Scientist: The starting design is an antibody Fv against the lipoyl-binding domain of the probable glycine cleavage system H protein from Natronomonas pharaonis.

Target: VVRVGITDFAQDELGDIVFVELPSVGDRIEHEAEFGVIESIKAVSDLYAPVSGEVVAVNDDLEDAPELVNDDPFGDGWLLEVE

Starting design: VH: QVQLVQSGAEVKKPGASVKVSCKASGYTSTNLLIHWVRQAPGQGLEWMGWILFHNGITNYAQKVQGRVTMTADTSTSTAYMDLRSLRSDDTAVYYCARRNRGIWLDVWGQGTTVTVSS VL: DIVMTQTPLSLSVTPGQPASISCKSSQSLQSKFGRKRVYWYLQKPGQPPQLLIYEVSNRFSGVPDRFSGSGSGTDFTLKISRVEAEDVGIYYCMQAFALPPTFGQGTKVEIK

Co-folded model of the target and the binder:
Amino acid sequence: VVRVGITDFAQDELGDIVFVELPSVGDRIEHEAEFGVIESIKAVSDLYAPVSGEVVAVNDDLEDAPELVNDDPFGDGWLLEVE
Amino acid sequence: QVQLVQSGAEVKKPGASVKVSCKASGYTSTNLLIHWVRQAPGQGLEWMGWILFHNGITNYAQKVQGRVTMTADTSTSTAYMDLRSLRSDDTAVYYCARRNRGIWLDVWGQGTTVTVSS
Amino acid sequence: DIVMTQTPLSLSVTPGQPASISCKSSQSLQSKFGRKRVYWYLQKPGQPPQLLIYEVSNRFSGVPDRFSGSGSGTDFTLKISRVEAEDVGIYYCMQAFALPPTFGQGTKVEIK
Repeated sequence: VVRVGITDFAQDELGDIVFVELPSVGDRIEHEAEFGVIESIKAVSDLYAPVSGEVVAVNDDLEDAPELVNDDPFGDGWLLEVE
Repeated sequence: QVQLVQSGAEVKKPGASVKVSCKASGYTSTNLLIHWVRQAPGQGLEWMGWILFHNGITNYAQKVQGRVTMTADTSTSTAYMDLRSLRSDDTAVYYCARRNRGIWLDVWGQGTTVTVSS
Repeated sequence: DIVMTQTPLSLSVTPGQPASISCKSSQSLQSKFGRKRVYWYLQKPGQPPQLLIYEVSNRFSGVPDRFSGSGSGTDFTLKISRVEAEDVGIYYCMQAFALPPTFGQGTKVEIK
């Protein structure tokens, strides 16, 4: 099981995150393919999968607190977990 | 039920400024995204910018960059749009509208008519 | 900026007949997974716009099932299966695939 966060994308210049759109548990993501969306006040960006696998968990806190992605990327700001 | 209620109509001269308010009710201020959209008489919709309530960070349309300031007062759940150096082509109905996660502009204010004439 | 081009710009419809409005983008708005960022709004006479369809094909709450949206890539369509008198107004598509969000120029629908 691999936990995916914004630090896998090295995008400190995004500014405040206002929205994150992620796949559902049970979806499959593929290395280097789009799997979700991250939005800051300035830009909308696709997220590309750093590994292949099945999504086993998604961080539900990001619906109401998307800022956690930048504010706590190694803690509460995780995106999803992949098997 | 979220509602957005805007301030009343304004008549202004060229060179003046106008500040339109947009009060949100039935909503918390956390992660509230307010857009401003205007519509000149007989014309389509033009996006002006948006503001994230909790920290006041904004993104402005290039056409109004330098003349617009958008602010928010979380204690009153009110967003403001201040447009300066008014010109006759700023005559429009100004709307606030919110973004609800992936659902853009799902709730609109009633509109505020701003007339700029000498 | 992404340009959204609506056709037709005006549409006169007999009540009970179908209507179809096209919206074409200046660049692809399709990503395989995530960004279905096309929206449809109706502005009835004297009213603010109201959301009809979000994310290409989802009807917003309270919108009658005679409204449907579809499309991908650069081509998006709003269909009204049976036009009613209360459907009169100006229809706008909008993209939020990229910033800034942009609207089509509008399609006026009226009853003949």

H: and L: mark the binder's heavy and light chains, unprefixed residues are the target's, and numbering is sequential along each chain. How does the design sit?

Colleague: The structures and binding effects are all computed, so they are plausible estimates and not measurements. The heavy chain covers the target's hydrophobic Val18, Phe19 and Ile41, while the light chain lies over Glu34 to Val37 and Lys42 to Val44. Binder arginines pair with the acidic Glu21, Glu39, Asp46 and Asp64. This design is our first reference, the best so far, on which the next variant is built.

Scientist: L:Phe33 rests against Pro23, Glu34, Phe35 and Gly36. How does L:F33Y look for binding?

Colleague: Unremarkable, with predicted binding about the same. Tyrosine keeps Glu34 and Phe35 but leaves the other two, and H:Asn55 loses its hydrogen bond to Asp16. The added hydroxyl finds no partner, and the reference stays.

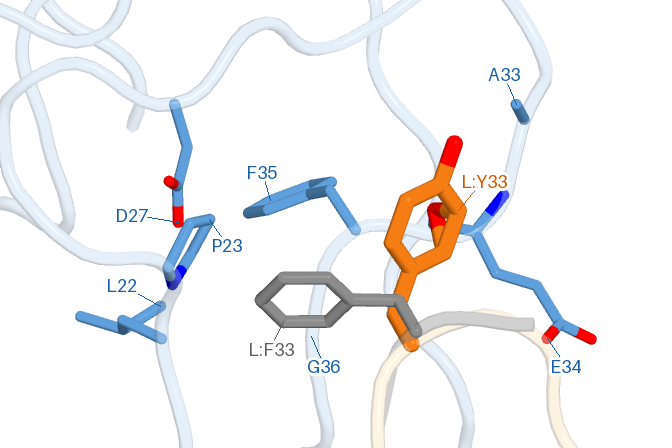
L:F33Y near target Pro23, Glu34 and Phe35, with the old side chain gray, the new one orange and target residues blue. These views use one predicted model apiece and draw its polar contacts as dashes; the text counts only contacts that most of the models share.

Scientist: H:Asn55 hydrogen-bonds to Asp16, and H:Ile57 touches Ile41. Is binding preserved in the H:N55R/H:I57L variant?

Colleague: Preserved and improved, by prediction, so this becomes the reference. H:Arg55 forms salt bridges with Asp16 and Glu67, lies against Glu67 and hydrogen-bonds to the Ile17 backbone. H:Leu57 touches both Ile41 and Asp16. Elsewhere, H:Leu33 leaves Val18 and H:Arg101 loses its bridge to Asp64. A long cation plausibly suits the gap between two acids, though the edits arrive together and neither can take sole credit.

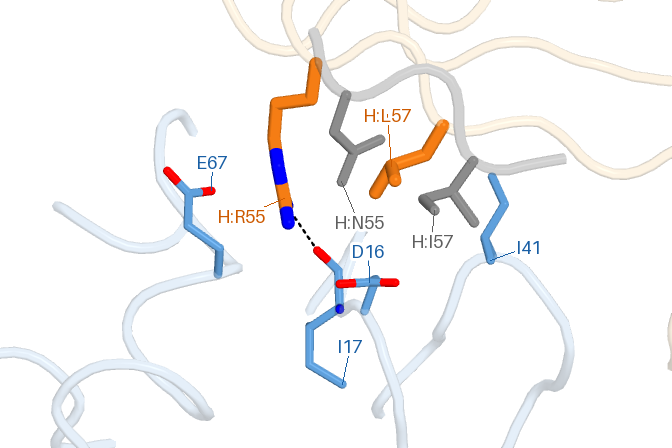
H:N55R/H:I57L with target Asp16, Ile17, Ile41 and Glu67.

Scientist: In this reference, L:Phe33 touches Glu34 and Phe35 and makes a backbone hydrogen bond to Glu34. Say what L:F33Y does to the interaction here.

Colleague: Nothing notable; the modelled interaction holds, and phenylalanine stays. Tyrosine makes the same contacts, presumably because they need only the ring and backbone. An unfavorable approach between L:Glu55 and Glu21 disappears without evident benefit.

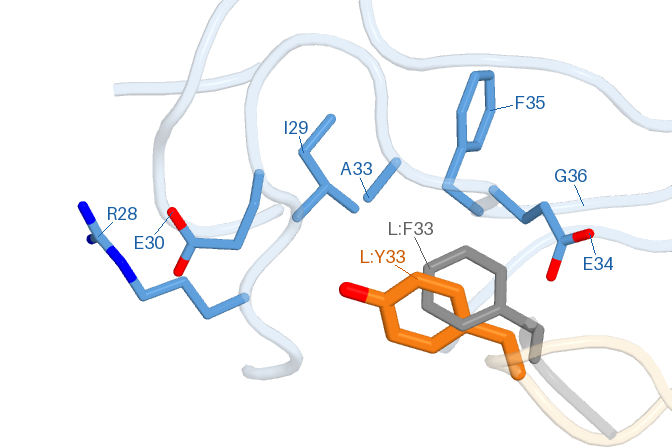
L:F33Y with target Glu34, Phe35 and Gly36.

Scientist: H:Arg55 engages Asp16, Glu67 and the Ile17 backbone. In what direction, if any, would H:R55L move binding?

Colleague: Downward, in the prediction, so arginine stays. Leucine only grazes Glu67. It is shorter, uncharged and has no side-chain hydrogen-bond donor, which probably makes it a poor match for this polar site.

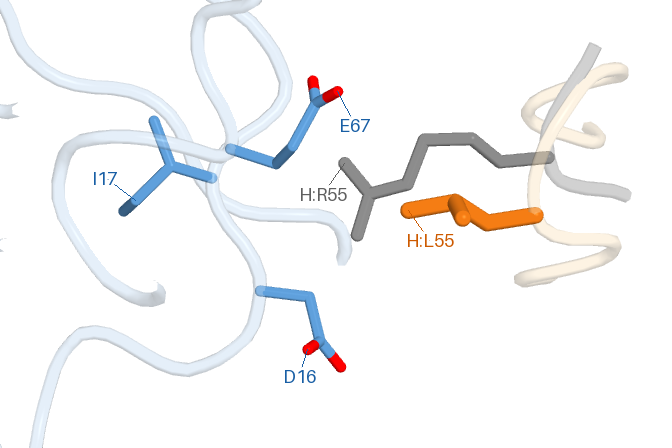
H:R55L with target Asp16, Ile17 and Glu67.

Scientist: H:Leu52 sits against Val18. Does H:L52M confer improved recognition of the target?

Colleague: No; predicted recognition is essentially unaffected, and leucine remains. Methionine keeps Val18 and reaches Pro66, but H:Arg55 loses its salt bridge to Glu67. The gain and loss may cancel.

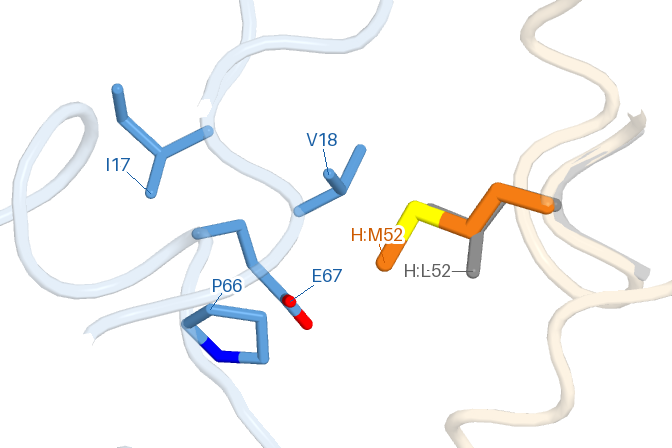
H:L52M with target Val18, Pro66 and Glu67.

Scientist: L:Gly34 has no stable contact with the target. Would you expect L:G34R to help this binder engage it?

Colleague: Yes, it is expected to help, and it joins the reference. L:Arg34 lies across Val37 and Val44 and forms a salt bridge with Asp46, which also gains a hydrogen bond from L:Ser31. Arginine seems suited here because its hydrocarbon stem can cover the valines while its tip meets the acid. That apparently outweighs the losses: L:Arg35 leaves Val37, and the hydrogen bonds from H:Arg55 to Ile17 and L:Phe33 to Glu34 disappear.

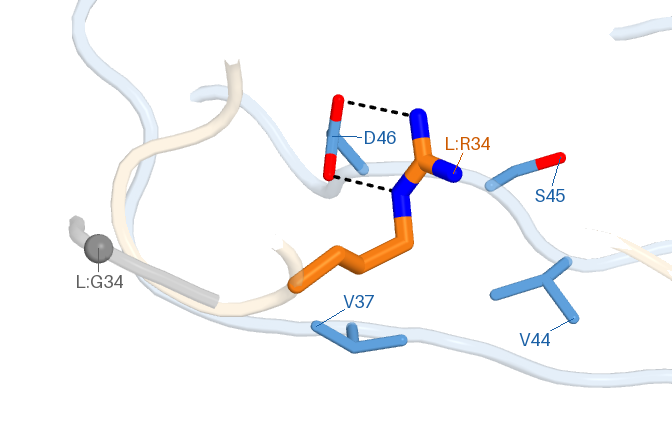
L:G34R with target Val37, Val44 and Asp46, the old binder laid onto the new pose.

Scientist: L:Phe33 now lies along Glu34, Phe35 and Gly36. How does L:F33L look for binding?

Colleague: Unremarkable, with computed binding about level, so the reference stands. Leucine shifts to Gly36 and Val37, and H:Arg55 regains its bond to Ile17. An aromatic ring appears dispensable here.

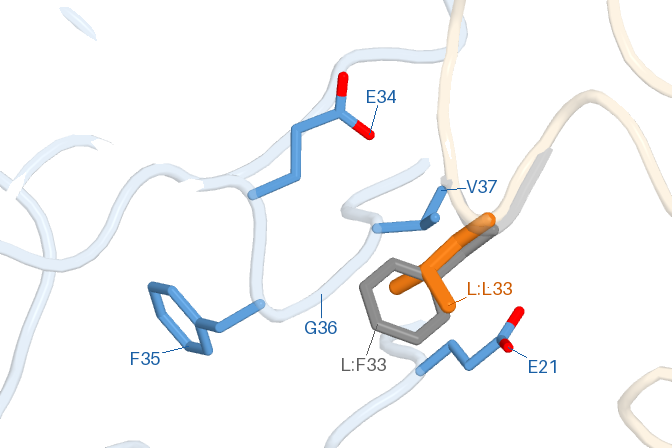
L:F33L with target Glu34, Phe35, Gly36 and Val37.

Scientist: On the heavy chain, H:Leu33 has no lasting target contact in the reference. Is binding preserved in the H:L33F variant?

Colleague: Preserved and improved, the prediction says, and the edit is carried forward. H:Phe33 reaches Val18, so the larger ring probably fills hydrophobic space that leucine leaves open. H:Arg55 recovers its Ile17 bond but gives up the Asp16 bridge, while H:Asn59 no longer presses against Ile41, nor L:Leu99 against Lys42.

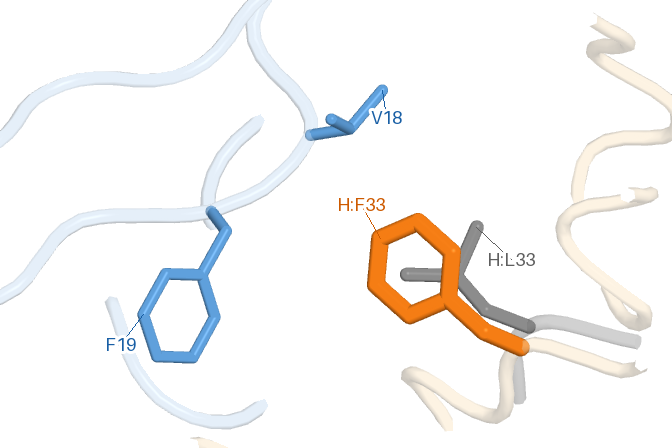
H:L33F with target Val18 and Phe19.

Scientist: H:Arg55 now holds Glu67 and the Ile17 backbone, and L:Leu99 covers Ala43 and Val44. Say what H:R55E/L:L99A does to the interaction.

Colleague: It is predicted to loosen the interaction greatly, and neither edit is kept. The binder cannot be placed reliably, so its new contacts are unknown. Glutamate might be repelled by Asp16 and Glu67, and alanine would offer less hydrophobic surface, but their shares cannot be separated.

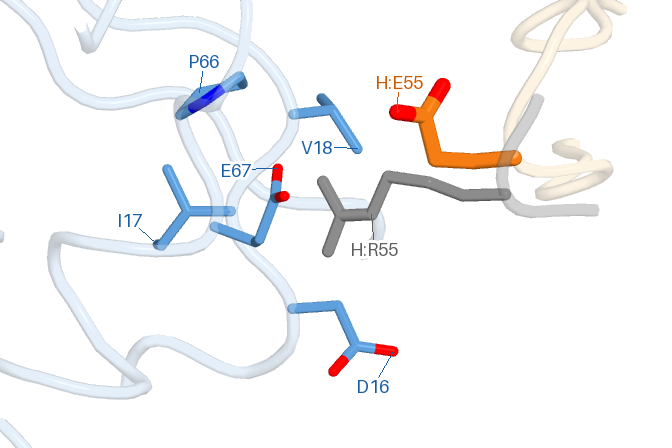
H:R55E with target Asp16, Ile17 and Glu67.

Scientist: L:Phe33 still rests on Glu34, Phe35 and Gly36. In what direction, if any, would L:F33H move binding?

Colleague: No direction; predicted binding stays put, as does the reference. Histidine keeps those contacts and hydrogen-bonds to the Phe35 backbone, and L:Ser31 gains a bond to Glu34. Such bonds may bring little when they merely replace bonds to water.

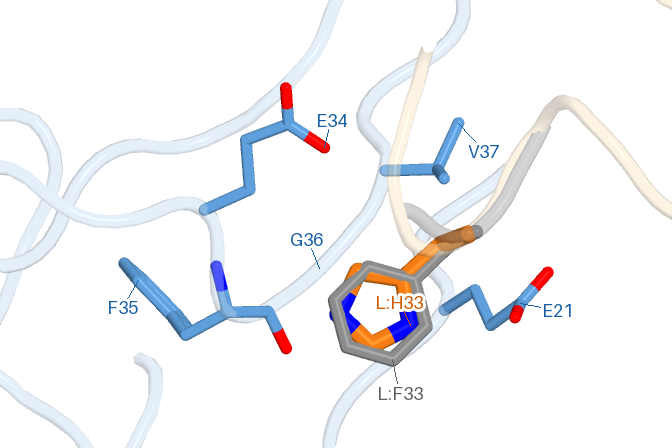
L:F33H with target Glu34, Phe35 and Gly36.

Scientist: H:Asn31 hydrogen-bonds to the Val18 backbone and touches Asp64 and Pro66, while H:Arg55 holds Ile17 and Glu67. Does H:N31F/H:R55K confer improved recognition?

Colleague: No, predicted recognition worsens sharply, and the pair is dropped. Phenylalanine still touches Asp64 and Pro66, and lysine still bridges to Glu67, but both bonds to the target backbone vanish. H:Arg99 also leaves Phe19, though L:Leu99 regains Lys42. The lost hydrogen bonds may matter, but either edit could be responsible.

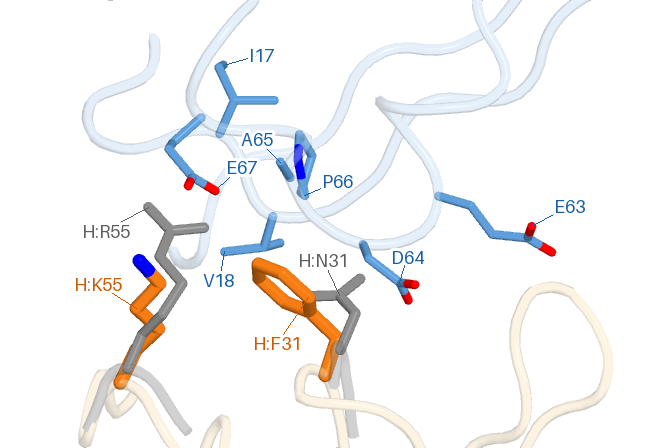
H:N31F/H:R55K with target Ile17, Val18, Asp64, Pro66 and Glu67.

Scientist: H:Gly102 only brushes Phe19. Would you expect H:G102M to help the binder engage?

Colleague: No, modelled engagement seems unaffected, so glycine stays. Methionine settles against Phe19 and Glu21, but L:Glu55 comes close to Glu21, and repulsion between those acids may offset the added contact.

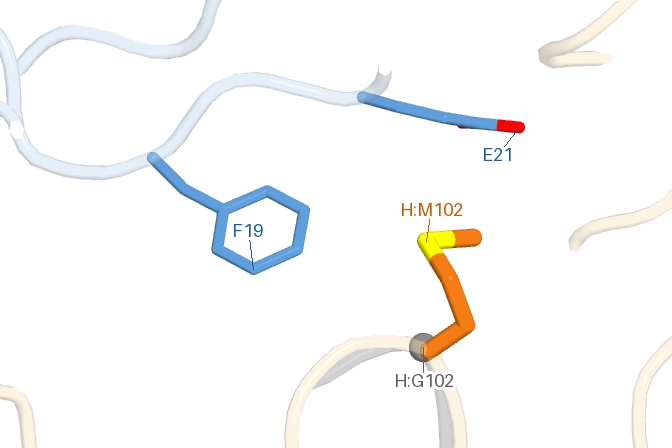
H:G102M with target Phe19 and Glu21.

Scientist: H:Thr58 makes only glancing contact with Ile41. How does H:T58I look for binding?

Colleague: Unremarkable, with no real change predicted, and it is not adopted. Isoleucine hardly reaches Ile41 either, so the position is probably too peripheral for extra hydrophobicity to count.

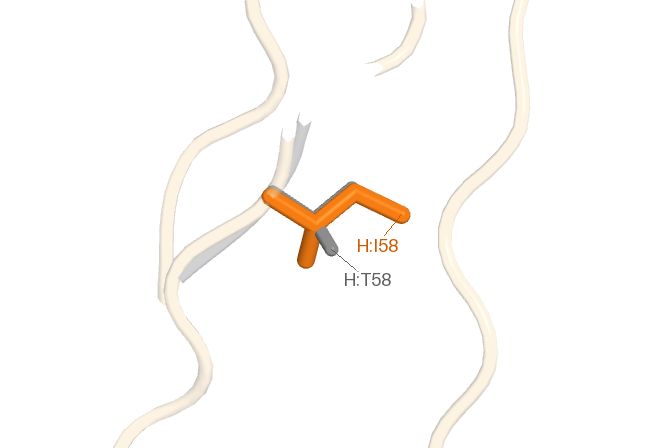
H:T58I, with no target residue close enough to be drawn.

Scientist: Take H:Arg55 on Ile17 and Glu67 again, with L:Leu99 on Ala43 and Val44. Is binding preserved in the H:R55K/L:L99A variant?

Colleague: No, predicted binding is greatly reduced, so the reference stands. Lysine keeps the Glu67 bridge but bonds to the backbone of Asp64 instead of Ile17, and alanine has no stable contact. H:Thr30, L:Ser31 and L:Lys32 also lose contacts, although L:Arg35 gains a bridge to Glu21. Lysine may be a poor substitute for arginine's broad tip, or the leucine's packing may be needed; this pair cannot tell us which.

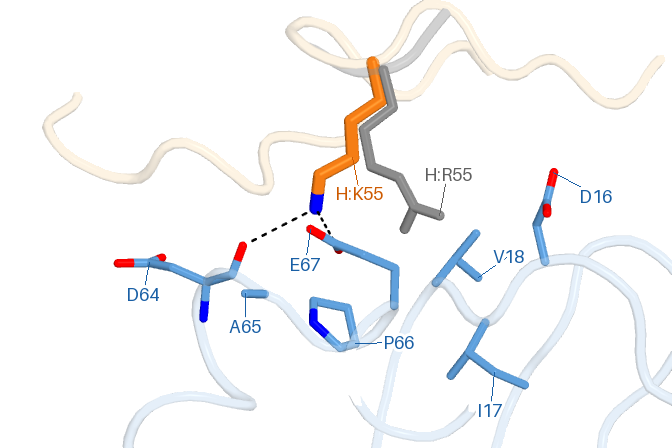
H:R55K with target Ile17, Asp64 and Glu67.

Scientist: Say what H:R55Y alone does to the interaction, in place of the arginine that holds Ile17 and Glu67.

Colleague: It loosens the computed interaction severely, and arginine is retained. Tyrosine lies against Glu67 and hydrogen-bonds to it, but the salt bridge and the Ile17 bond are gone. H:Asn31 also comes away from Asp64, and H:Trp50 from Val18. Taken with leucine, this suggests that the site favors arginine's combination of charge, reach and hydrogen-bond donors over bulk.

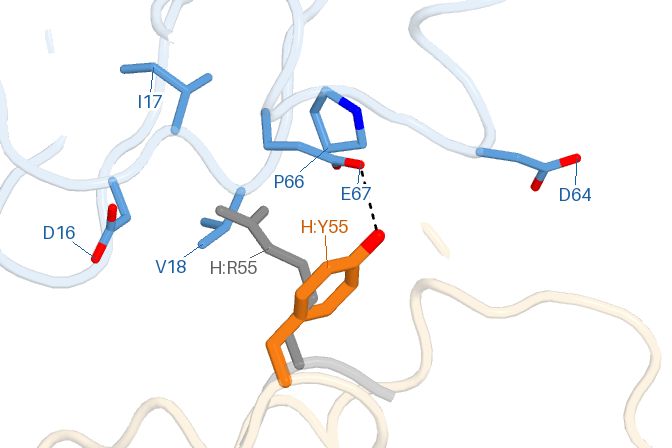
H:R55Y with target Ile17, Val18, Asp64 and Glu67.

Scientist: Back at L:Phe33, on Glu34, Phe35 and Gly36, in what direction, if any, would L:F33I move binding?

Colleague: Neither way; binding is predicted to stay put, and the reference is unchanged. Isoleucine keeps those contacts and adds Val37, while L:Glu55 nears the like-charged Glu21. As with tyrosine, leucine and histidine, this patch seems undemanding about shape.

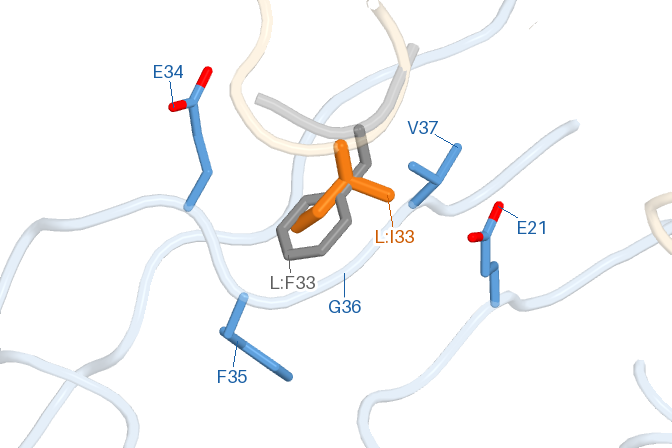
L:F33I with target Glu21, Glu34, Phe35, Gly36 and Val37.

Scientist: H:Phe33 touches Val18, and L:Ser31 hydrogen-bonds to Asp46. Does H:F33L/L:S31Y confer improved recognition?

Colleague: No, modelled recognition worsens, so neither edit stays. Leucine loses Val18, and tyrosine leans on Glu34 and Asp46 without serine's hydrogen bond. Added contacts from H:Arg55 to Asp16, H:Asn59 to Ile41 and L:Phe33 to Val37 apparently fail to compensate. Undoing the favorable H:L33F probably contributes, while tyrosine's own effect is unresolved.

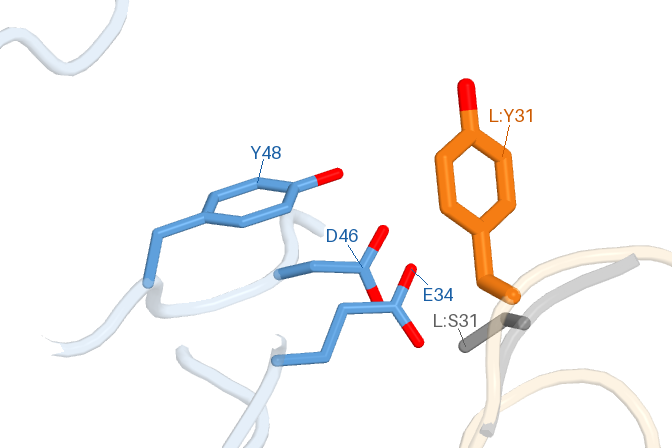
L:S31Y with target Glu34, Asp46 and Tyr48.

Scientist: Which design is best overall?

Colleague: The one carrying H:L33F/H:N55R/H:I57L/L:G34R. It is predicted to bind far better than the start, with a confidently modelled interface.

Final design: VH: QVQLVQSGAEVKKPGASVKVSCKASGYTSTNLFIHWVRQAPGQGLEWMGWILFHRGLTNYAQKVQGRVTMTADTSTSTAYMDLRSLRSDDTAVYYCARRNRGIWLDVWGQGTTVTVSS VL: DIVMTQTPLSLSVTPGQPASISCKSSQSLQSKFRRKRVYWYLQKPGQPPQLLIYEVSNRFSGVPDRFSGSGSGTDFTLKISRVEAEDVGIYYCMQAFALPPTFGQGTKVEIK

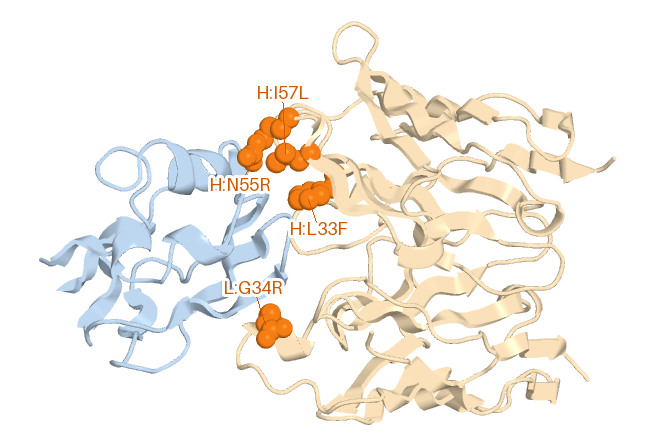
The whole final complex, with the target pale blue, the binder pale orange and side chains that differ from the start as orange spheres.

Scientist: What does this target want from a binder?

Colleague: The predictions favor hydrophobic cover for its nonpolar residues and long cations for the surrounding acids. The best support is for phenylalanine at H:33 against Val18, arginine at H:55 reaching Glu67 and the Ile17 backbone, and arginine at L:34 crossing Val37 and Val44 to Asp46.

In the modelled interface, H:Trp50, H:Leu52 and H:Leu57 complete the cover of Val18 and Ile41. H:Arg99 and H:Arg101 lie on Phe19 while pairing with Glu39 and Glu63, respectively, and L:Arg37 bridges Glu21 and Glu39. H:Asn31, L:Ser31 and L:Leu99 look worth keeping, though they change only in paired edits. L:33 tolerates varied side chains, and the edits at H:52, H:58 and H:102 bring no clear gain, so extra contact alone is not enough.

Above all, the predictions argue against replacing H:Arg55. Leucine and tyrosine each weaken predicted binding on their own, and every pair containing lysine or glutamate there fares far worse than the reference.